The starting design is a 68-residue minibinder against the VirK protein of Bradyrhizobium jicamae.

Target: METLVMNRPTRNTLWGCLLVLILAEFYSCDARAQERPFQFITLDCLFRGQLSTTIEQGKLATTVPKDTLAITLSNFDYDKHTAMMIGNAGSDEVSFIPSQKKAVLVQFSKTGNGFMTSVSEPIGGKAIAFHSRHSWLFGEPIISEYQADCKVRK

Starting design: MEIEKVLVNIKKGGKKIKKVFKLNVPKNSTDPEELKKELLTPEQAEQYKLTARRVGGTLIIDVDMGEQ

The two are predicted to dock like this:
């Protein structure tokens, strides 16, 4: 068997198959996009009131409340898409939606109210978060918005 | 039943909010269970704690929403 046959399509085909296998492993090993930055951490957040919106005399009324909310975010579960929010009124399991450089936490109550929280990936043990409460009582909105600095607990 | 201006003290996520509502309420009532029946959905009535009193004829309702 002449080496010319091996140097022609068989050798090029072998290198082409190797290249395809290497590229397939790169696509399969694109696991660097599967980094789980919230896994195994606890975030202690101090939320400060940013906006409170209600209806006054038929018009939207917006204030800046001076209150604070201490909320702990923990038990981020990438497989179940859940997390825990622990606050002054107790703890709640919430939906956990990780995204690029942030996560969103969502809870709806059977009373028709809802909470949404977004939190940045921690950098240097710190993150920022925003928390929105959409509550209605007696057919009128009581909407509040908070912002926080969060710290990773050891 | 009549429409009244009701002062409502709302406890939500450990914070208190005062707000005046125009509500259709039972005449002269301060009964929490009657007010819950008239003003709240069944889901809200199960979860929320409501008390009521009158001061000088003005109905004052305290509502604890029991939410974060």
């Amino acid at each position: 068997m002449e080496t010319l046959v091996m140097n022609r399509p068989t050798r090029n085909t072998l290198w082409g198959c190797l290249l395809v296998l290497i590229l397939a492993e790169f696509y399969s090993c694109d696991a660097r996009a599967q980094e789980r930055p919230f896994q195994f951490i606890t975030l202690d957040c101090l939320f400060r009131g940013q906006l409170s919106t209600t209806i006054e005399q038929g018009k939207l009324a917006t204030t800046v409340p001076k209150d604070t909310l201490a909320i702990t975010l923990s038990n981020f579960d990438y497989d179940k898409h859940t997390a825990m929010m622990i606050g002054n009124a107790g703890s709640d399991e919430v939906s956990f939606i990780p995204s690029q450089k942030k996560a969103v936490l969502v809870q709806f109550s059977k009373t028709g109210n809802g909470f949404m929280t977004s939190v940045s990936e921690p950098i240097g043990g710190k993150a920022i978060a925003f928390h929105s409460r959409h509550s209605w009582l007696f057919g009128e909105p009581i909407i509040s918005e908070y912002q926080a600095d969060c710290k990773v607990r050891k | 039943m009549e429409i009244e201006k009701v002062l409502v003290n709302i406890k939500k996520g450990g914070k208190k909010i005062k707000k005046v509502f125009k509500l259709n309420v039972p005449k002269n009532s301060t009964d929490p269970e009657e007010l819950k029946k008239e003003l709240l959905t069944p889901e809200q009535a199960e979860q929320y704690k409501l008390t009521a009193r009158r001061v000088g004829g003005t109905l004052i309702i305290d509502v604890d929403m029991g939410e974060q």

The binder's Val8, Phe21, Leu23, Leu39, Leu40 and Val63 gather around a target loop residue, Phe138. Lysines 12, 15 and 19 make polar contacts nearby, the second helix rests on target Lys110 and Thr111, and the binder's tail adds hydrogen bonds.

All structures and binding effects here are computed, and none has been tested experimentally. Each mutant is built on and compared with the template, the best design so far.

## Position 14

Let's talk about glycine 14 to serine. It is predicted to leave binding about the same. Glycine has no steady target contact, while serine hydrogen bonds to the backbone of target Thr68. That brings no clear benefit, and glycine stays.

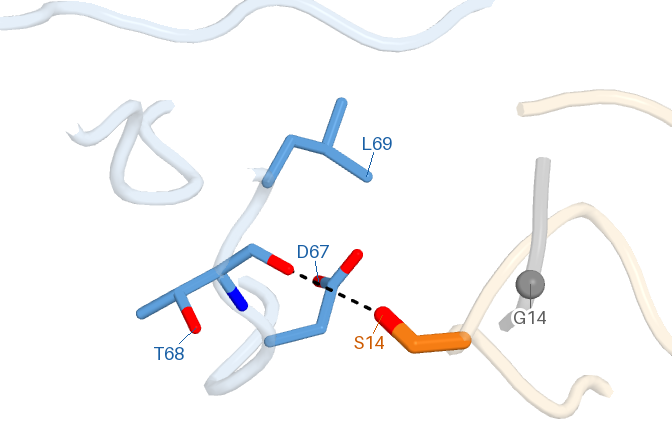
Glycine 14 to serine near target Asp67, Thr68 and Leu69, with the old residue gray, the new orange and the target blue. Only one of the repeated predictions is pictured each time, with dashes for its possible hydrogen bonds; the discussion ignores those that don't recur across predictions.

## Position 21

The phenylalanine 21 to leucine mutant is predicted to bind far more weakly than the template, and is dropped. The ring lies against target Phe138 and Glu140; with leucine, no reliable binding arrangement emerges. The smaller side chain may cover this patch poorly.

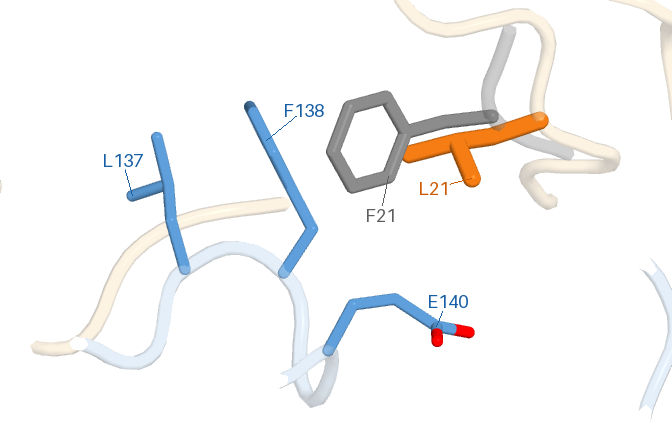
Phenylalanine 21 to leucine beside target Phe138 and Glu140.

## Position 12

Lysine 12 to arginine is expected to weaken binding, so lysine remains. Arginine keeps a hydrogen bond to target Ser144 and trades one to Ile142's backbone for one to Tyr146, but brings its charge close to Arg133. Repulsion may explain why the binder shifts and its Lys19 loses a salt bridge to target Glu140.

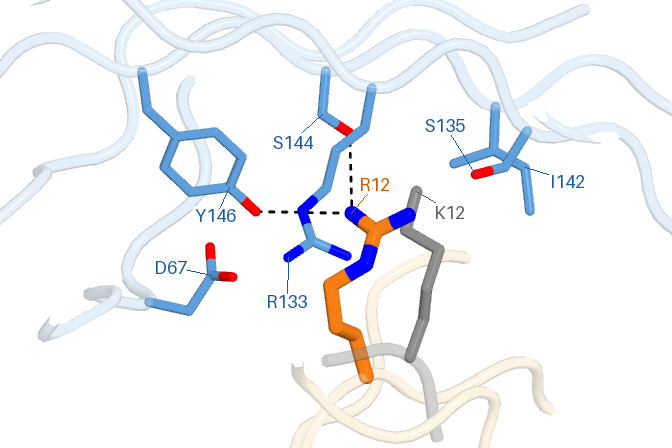
Lysine 12 to arginine among target Arg133, Ser144 and Tyr146.

## Position 63

Consider valine 63 to tryptophan. It badly hurts predicted binding and is discarded. Valine touches target Phe138, whereas the mutant cannot be placed with confidence. The bulky indole probably crowds the cluster around that ring.

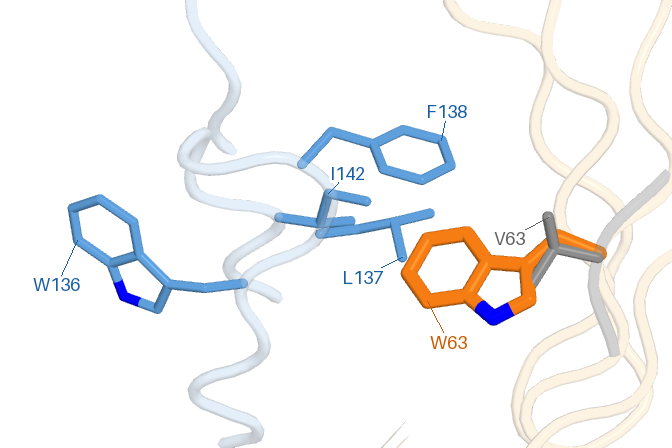
Valine 63 to tryptophan, overlaid on the template's pose, near target Leu137 and Phe138.

## Positions 8, 10 and 47

The mutant with valine 8 to leucine, isoleucine 10 to leucine and glutamine 47 to serine is a much weaker predicted binder, and is dropped. The original residues touch target Phe138, Leu137 and Thr111, respectively. No dependable pose remains to show which substitution matters.

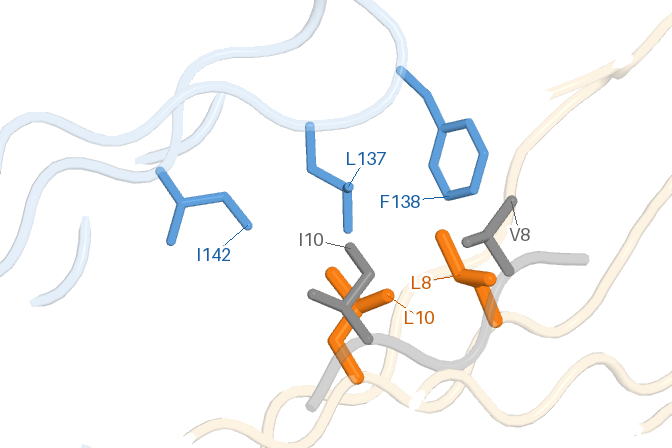
Valine 8 to leucine and isoleucine 10 to leucine near target Leu137 and Phe138.

## Positions 12 and 44

Lysine 12 to isoleucine with glutamine 44 to glutamate is expected to improve binding, and the pair enters the template. Isoleucine gives up lysine's hydrogen bonds and packs against target Ile142, as binder Ile10 now does. Binder Glu44 keeps glutamine's contact with target Thr111. Removing a positive charge may help binder Glu67 form its new salt bridge with target Arg133, though neither substitution is tested alone.

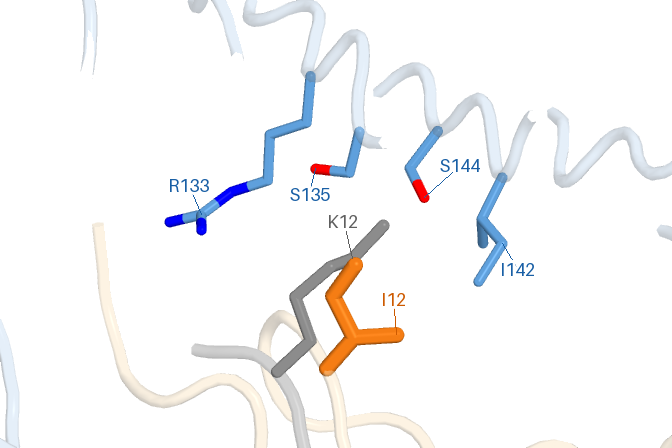
Lysine 12 to isoleucine near target Arg133, Ile142 and Ser144.

## Positions 13, 14 and 67

Let's take glycine 13 to glutamate, glycine 14 to leucine and glutamate 67 to arginine. Together they hurt predicted binding and are not kept. Glu13 takes over Glu67's salt bridge to target Arg133 but sits near the like-charged Asp92, which pairs with the binder's new Arg67. Leu14, like glycine, only grazes the target. Charge repulsion or lost loop flexibility could outweigh the new pairings.

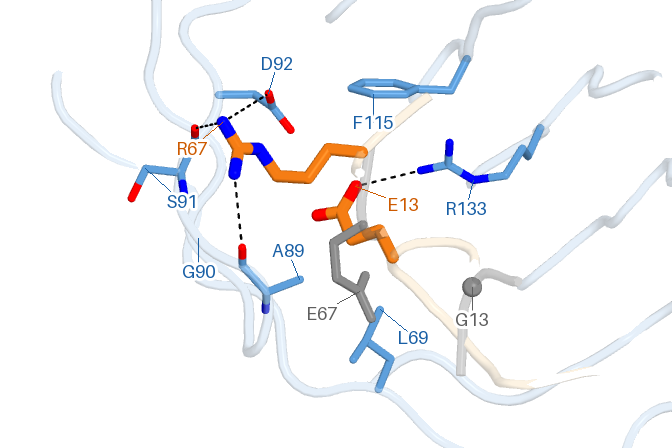
Glycine 13 to glutamate and glutamate 67 to arginine near target Asp92 and Arg133.

## Positions 8 and 47

The mutant combining valine 8 to asparagine and glutamine 47 to glutamate is predicted to bind far more weakly, and is set aside. The original residues contact target Phe138 and Thr111, and the mutant's placement is uncertain. A polar amide may suit the nonpolar cluster poorly, but either change could be responsible.

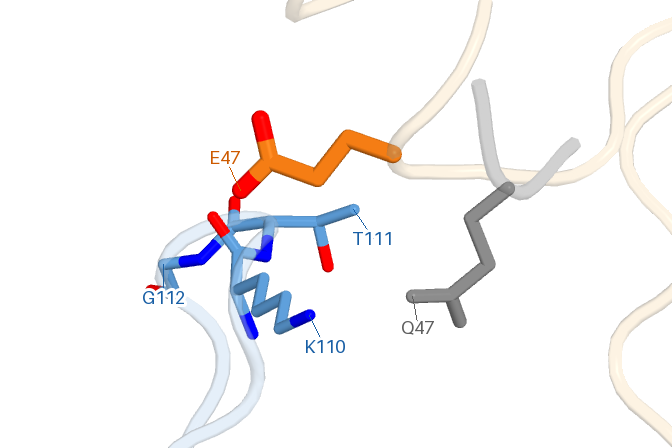
Glutamine 47 to glutamate, overlaid on the template's pose, beside target Lys110 and Thr111.

## Positions 23 and 44

Leucine 23 to phenylalanine with glutamate 44 to isoleucine is expected to weaken binding greatly, so neither stays. They still touch target Phe138 and Thr111, respectively, but binder Glu43 loses contact with target Lys110 and Thr111. The helix may sit less well, although the contacts hardly explain so large a drop.

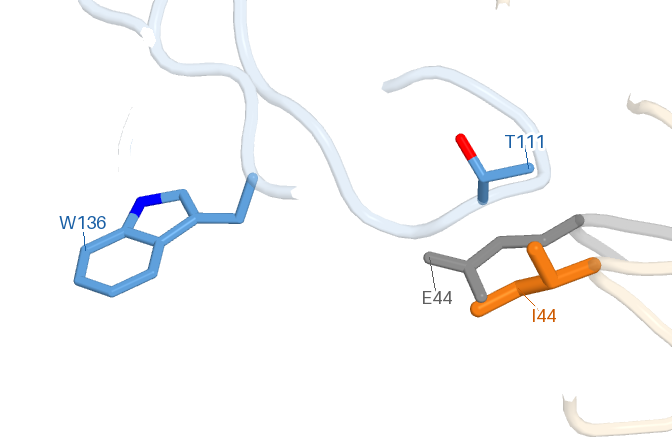
Glutamate 44 to isoleucine near target Thr111 and Trp136.

## Positions 12, 14 and 21

Let's talk about isoleucine 12 to valine, glycine 14 to isoleucine and phenylalanine 21 to leucine. They hurt predicted binding and are left out. Val12 still meets target Ile142, and Leu21 still meets Phe138 and Glu140. Ile14 gains contact with target Asp67 while binder Lys15 loses it. The smaller side chains at 12 and 21 may pack less fully.

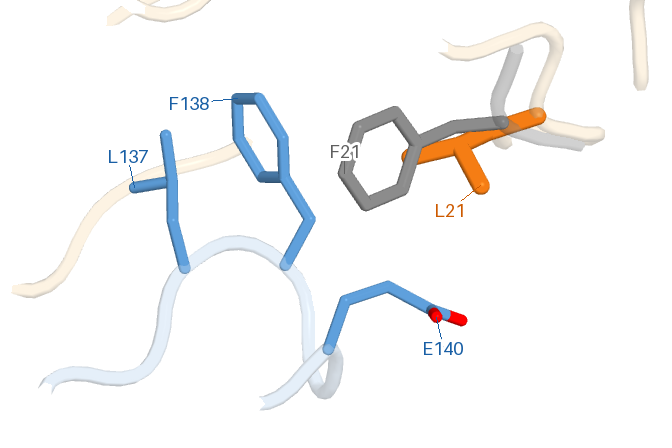
Phenylalanine 21 to leucine beside target Leu137, Phe138 and Glu140.

## Positions 21 and 63

The mutant with phenylalanine 21 to tyrosine and valine 63 to phenylalanine is a far weaker predicted binder, and is discarded. Tyr21 retains the old ring's contacts. Phe63 touches target Phe138 as well as valine's current partner, Leu137, while binder Leu40 loses Phe138. Crowding is plausible, as with tryptophan at 63, but the tyrosine hydroxyl may contribute.

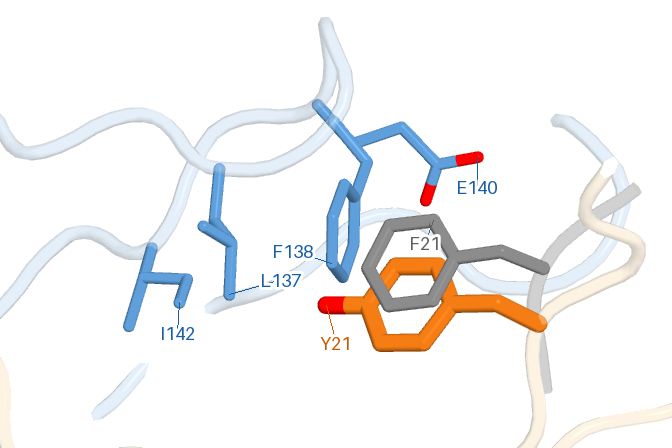
Phenylalanine 21 to tyrosine near target Phe138 and Glu140.

## Position 44

Glutamate 44 to aspartate is expected to weaken binding, so glutamate stays. Aspartate still touches target Thr111, but binder Glu43 loses target Lys110 and Thr111, and binder Ile12 loses target Ile142. With charge unchanged, shorter reach or aspartate's poorer fit in helices may be the cause.

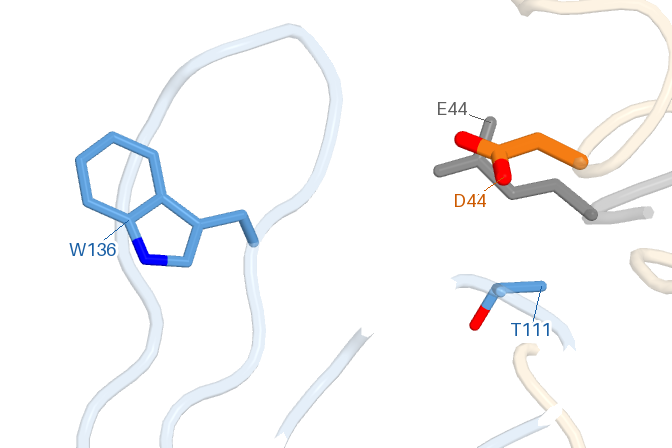
Glutamate 44 to aspartate near target Thr111 and Trp136.

## Position 68

Consider glutamine 68 to tyrosine. It helps predicted binding and joins the template. Glutamine only brushes target Asp92 and Arg133. Tyrosine packs against target Ile71, Met85 and Asp92 and hydrogen bonds to Asp92 and Gln107, while its backbone bonds to Arg133. A ring with a polar tip seems well suited to this mixed surface.

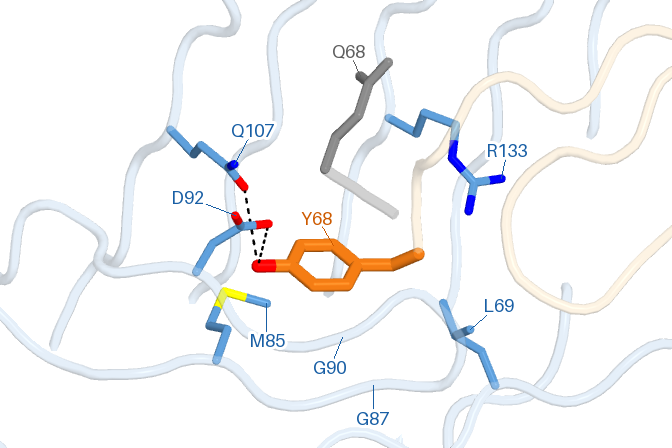
Glutamine 68 to tyrosine, with the old binder overlaid on the new pose, near target Met85, Asp92 and Gln107.

## Positions 19, 46 and 47

The mutant with lysine 19 to arginine, glutamate 46 to arginine and glutamine 47 to phenylalanine is predicted to bind much more weakly, and is dropped. Arg19 keeps lysine's salt bridge to target Glu140 but loses the one to Glu56. Arg46 forfeits glutamate's bridge to target Lys110, while Phe47 touches Lys110 as well as Thr111. The lost charge pairs are a plausible cause.

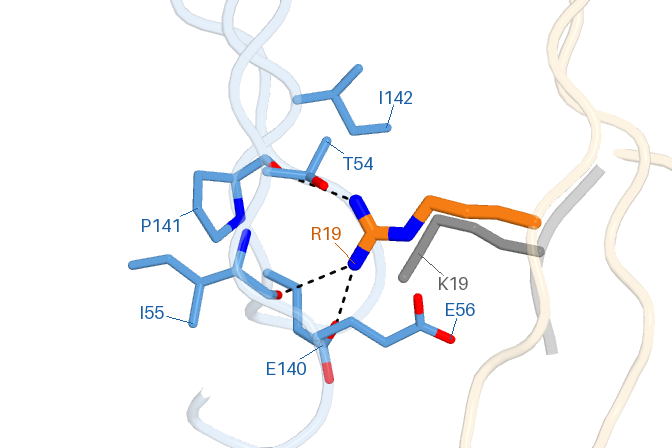
Lysine 19 to arginine near target Ile55, Glu56 and Glu140.

## Positions 14, 15 and 66

Glycine 14 to serine, lysine 15 to glutamine and glycine 66 to asparagine are together expected to improve binding, and all enter the template. Ser14 adds hydrogen bonds to target Asp67 and Thr68's backbone. Gln15 keeps lysine's bond to target Ser144, adds one to Ser52 and removes a positive charge near Arg133. Asn66, like glycine, hardly reaches target Ala89. Serine alone made little difference earlier, so relieved repulsion is an appealing but unproven explanation.

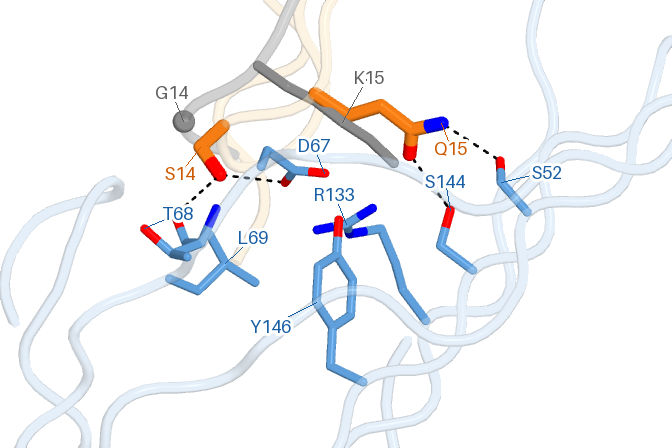
Glycine 14 to serine and lysine 15 to glutamine near target Ser52, Asp67, Arg133 and Ser144.

## Positions 17 and 68

Let's take isoleucine 17 to threonine with tyrosine 68 to alanine. They hurt predicted binding and are not kept. Either residue at 17 only skims target Ile142. Alanine retains a backbone bond to target Arg133 but gives up tyrosine's packing against Met85 and Phe115 and its hydrogen bonds to Asp92. The missing ring is the likelier cause.

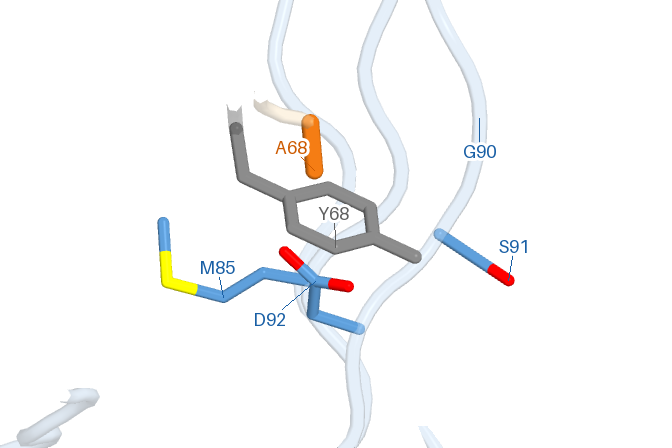
Tyrosine 68 to alanine, with the old binder overlaid on the new pose, near target Met85 and Asp92.

## Positions 15 and 21

The mutant with glutamine 15 to asparagine and phenylalanine 21 to leucine is a much weaker predicted binder, and is discarded. The shorter Asn15 still bonds to target Ser52 but loses Ser144, Pro65 and Asp67. Leu21 keeps its contacts with target Phe138 and Glu140, yet this substitution was costly alone, so both may contribute.

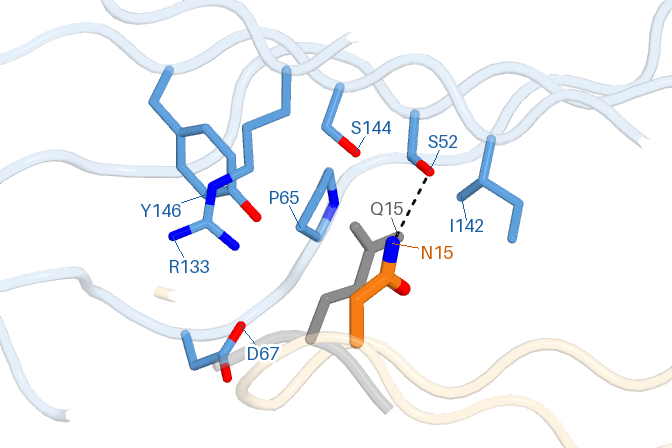
Glutamine 15 to asparagine near target Ser52, Pro65 and Ser144.

## What the predictions favor

The best design carries Ile12, Ser14, Gln15, Glu44, Asn66 and Tyr68. It has a confidently modeled interface and is predicted to bind far better than the starting design.

Final design: MEIEKVLVNIKIGSQKIKKVFKLNVPKNSTDPEELKKELLTPEEAEQYKLTARRVGGTLIIDVDMNEY

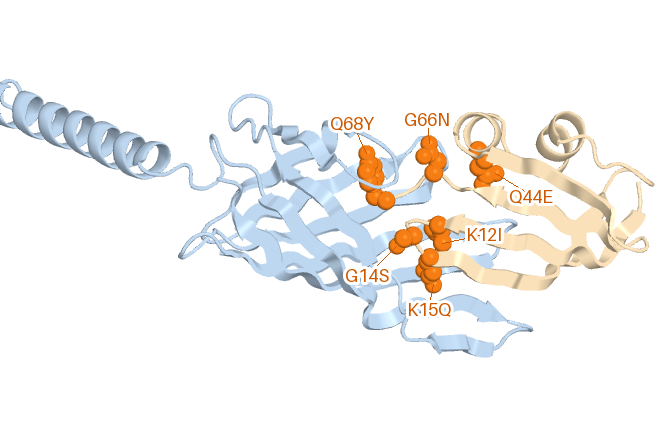
The final complex, with the target pale blue, the binder pale orange and substituted side chains as orange spheres.

Around target Leu137 and Phe138, the predictions favor the binder's original nonpolar set: Val8, Ile10, Phe21, Leu23, Leu39 and Leu40, backed by a small Val63. Near target Arg133 they favor uncharged residues, with isoleucine at binder position 12 for packing and glutamine at 15 for hydrogen bonds. Binder Lys19 supplies a positive partner for target Glu140, Glu44 and Gln47 rest on target Thr111, and Tyr68 provides both ring and hydroxyl beside target Met85 and Asp92.

Several of these preferences rest on combined substitutions. With that caveat, the models argue against positive charge near target Arg133, large rings at binder position 63, leucine at 21, and shorter side chains at 15, 44 or 68.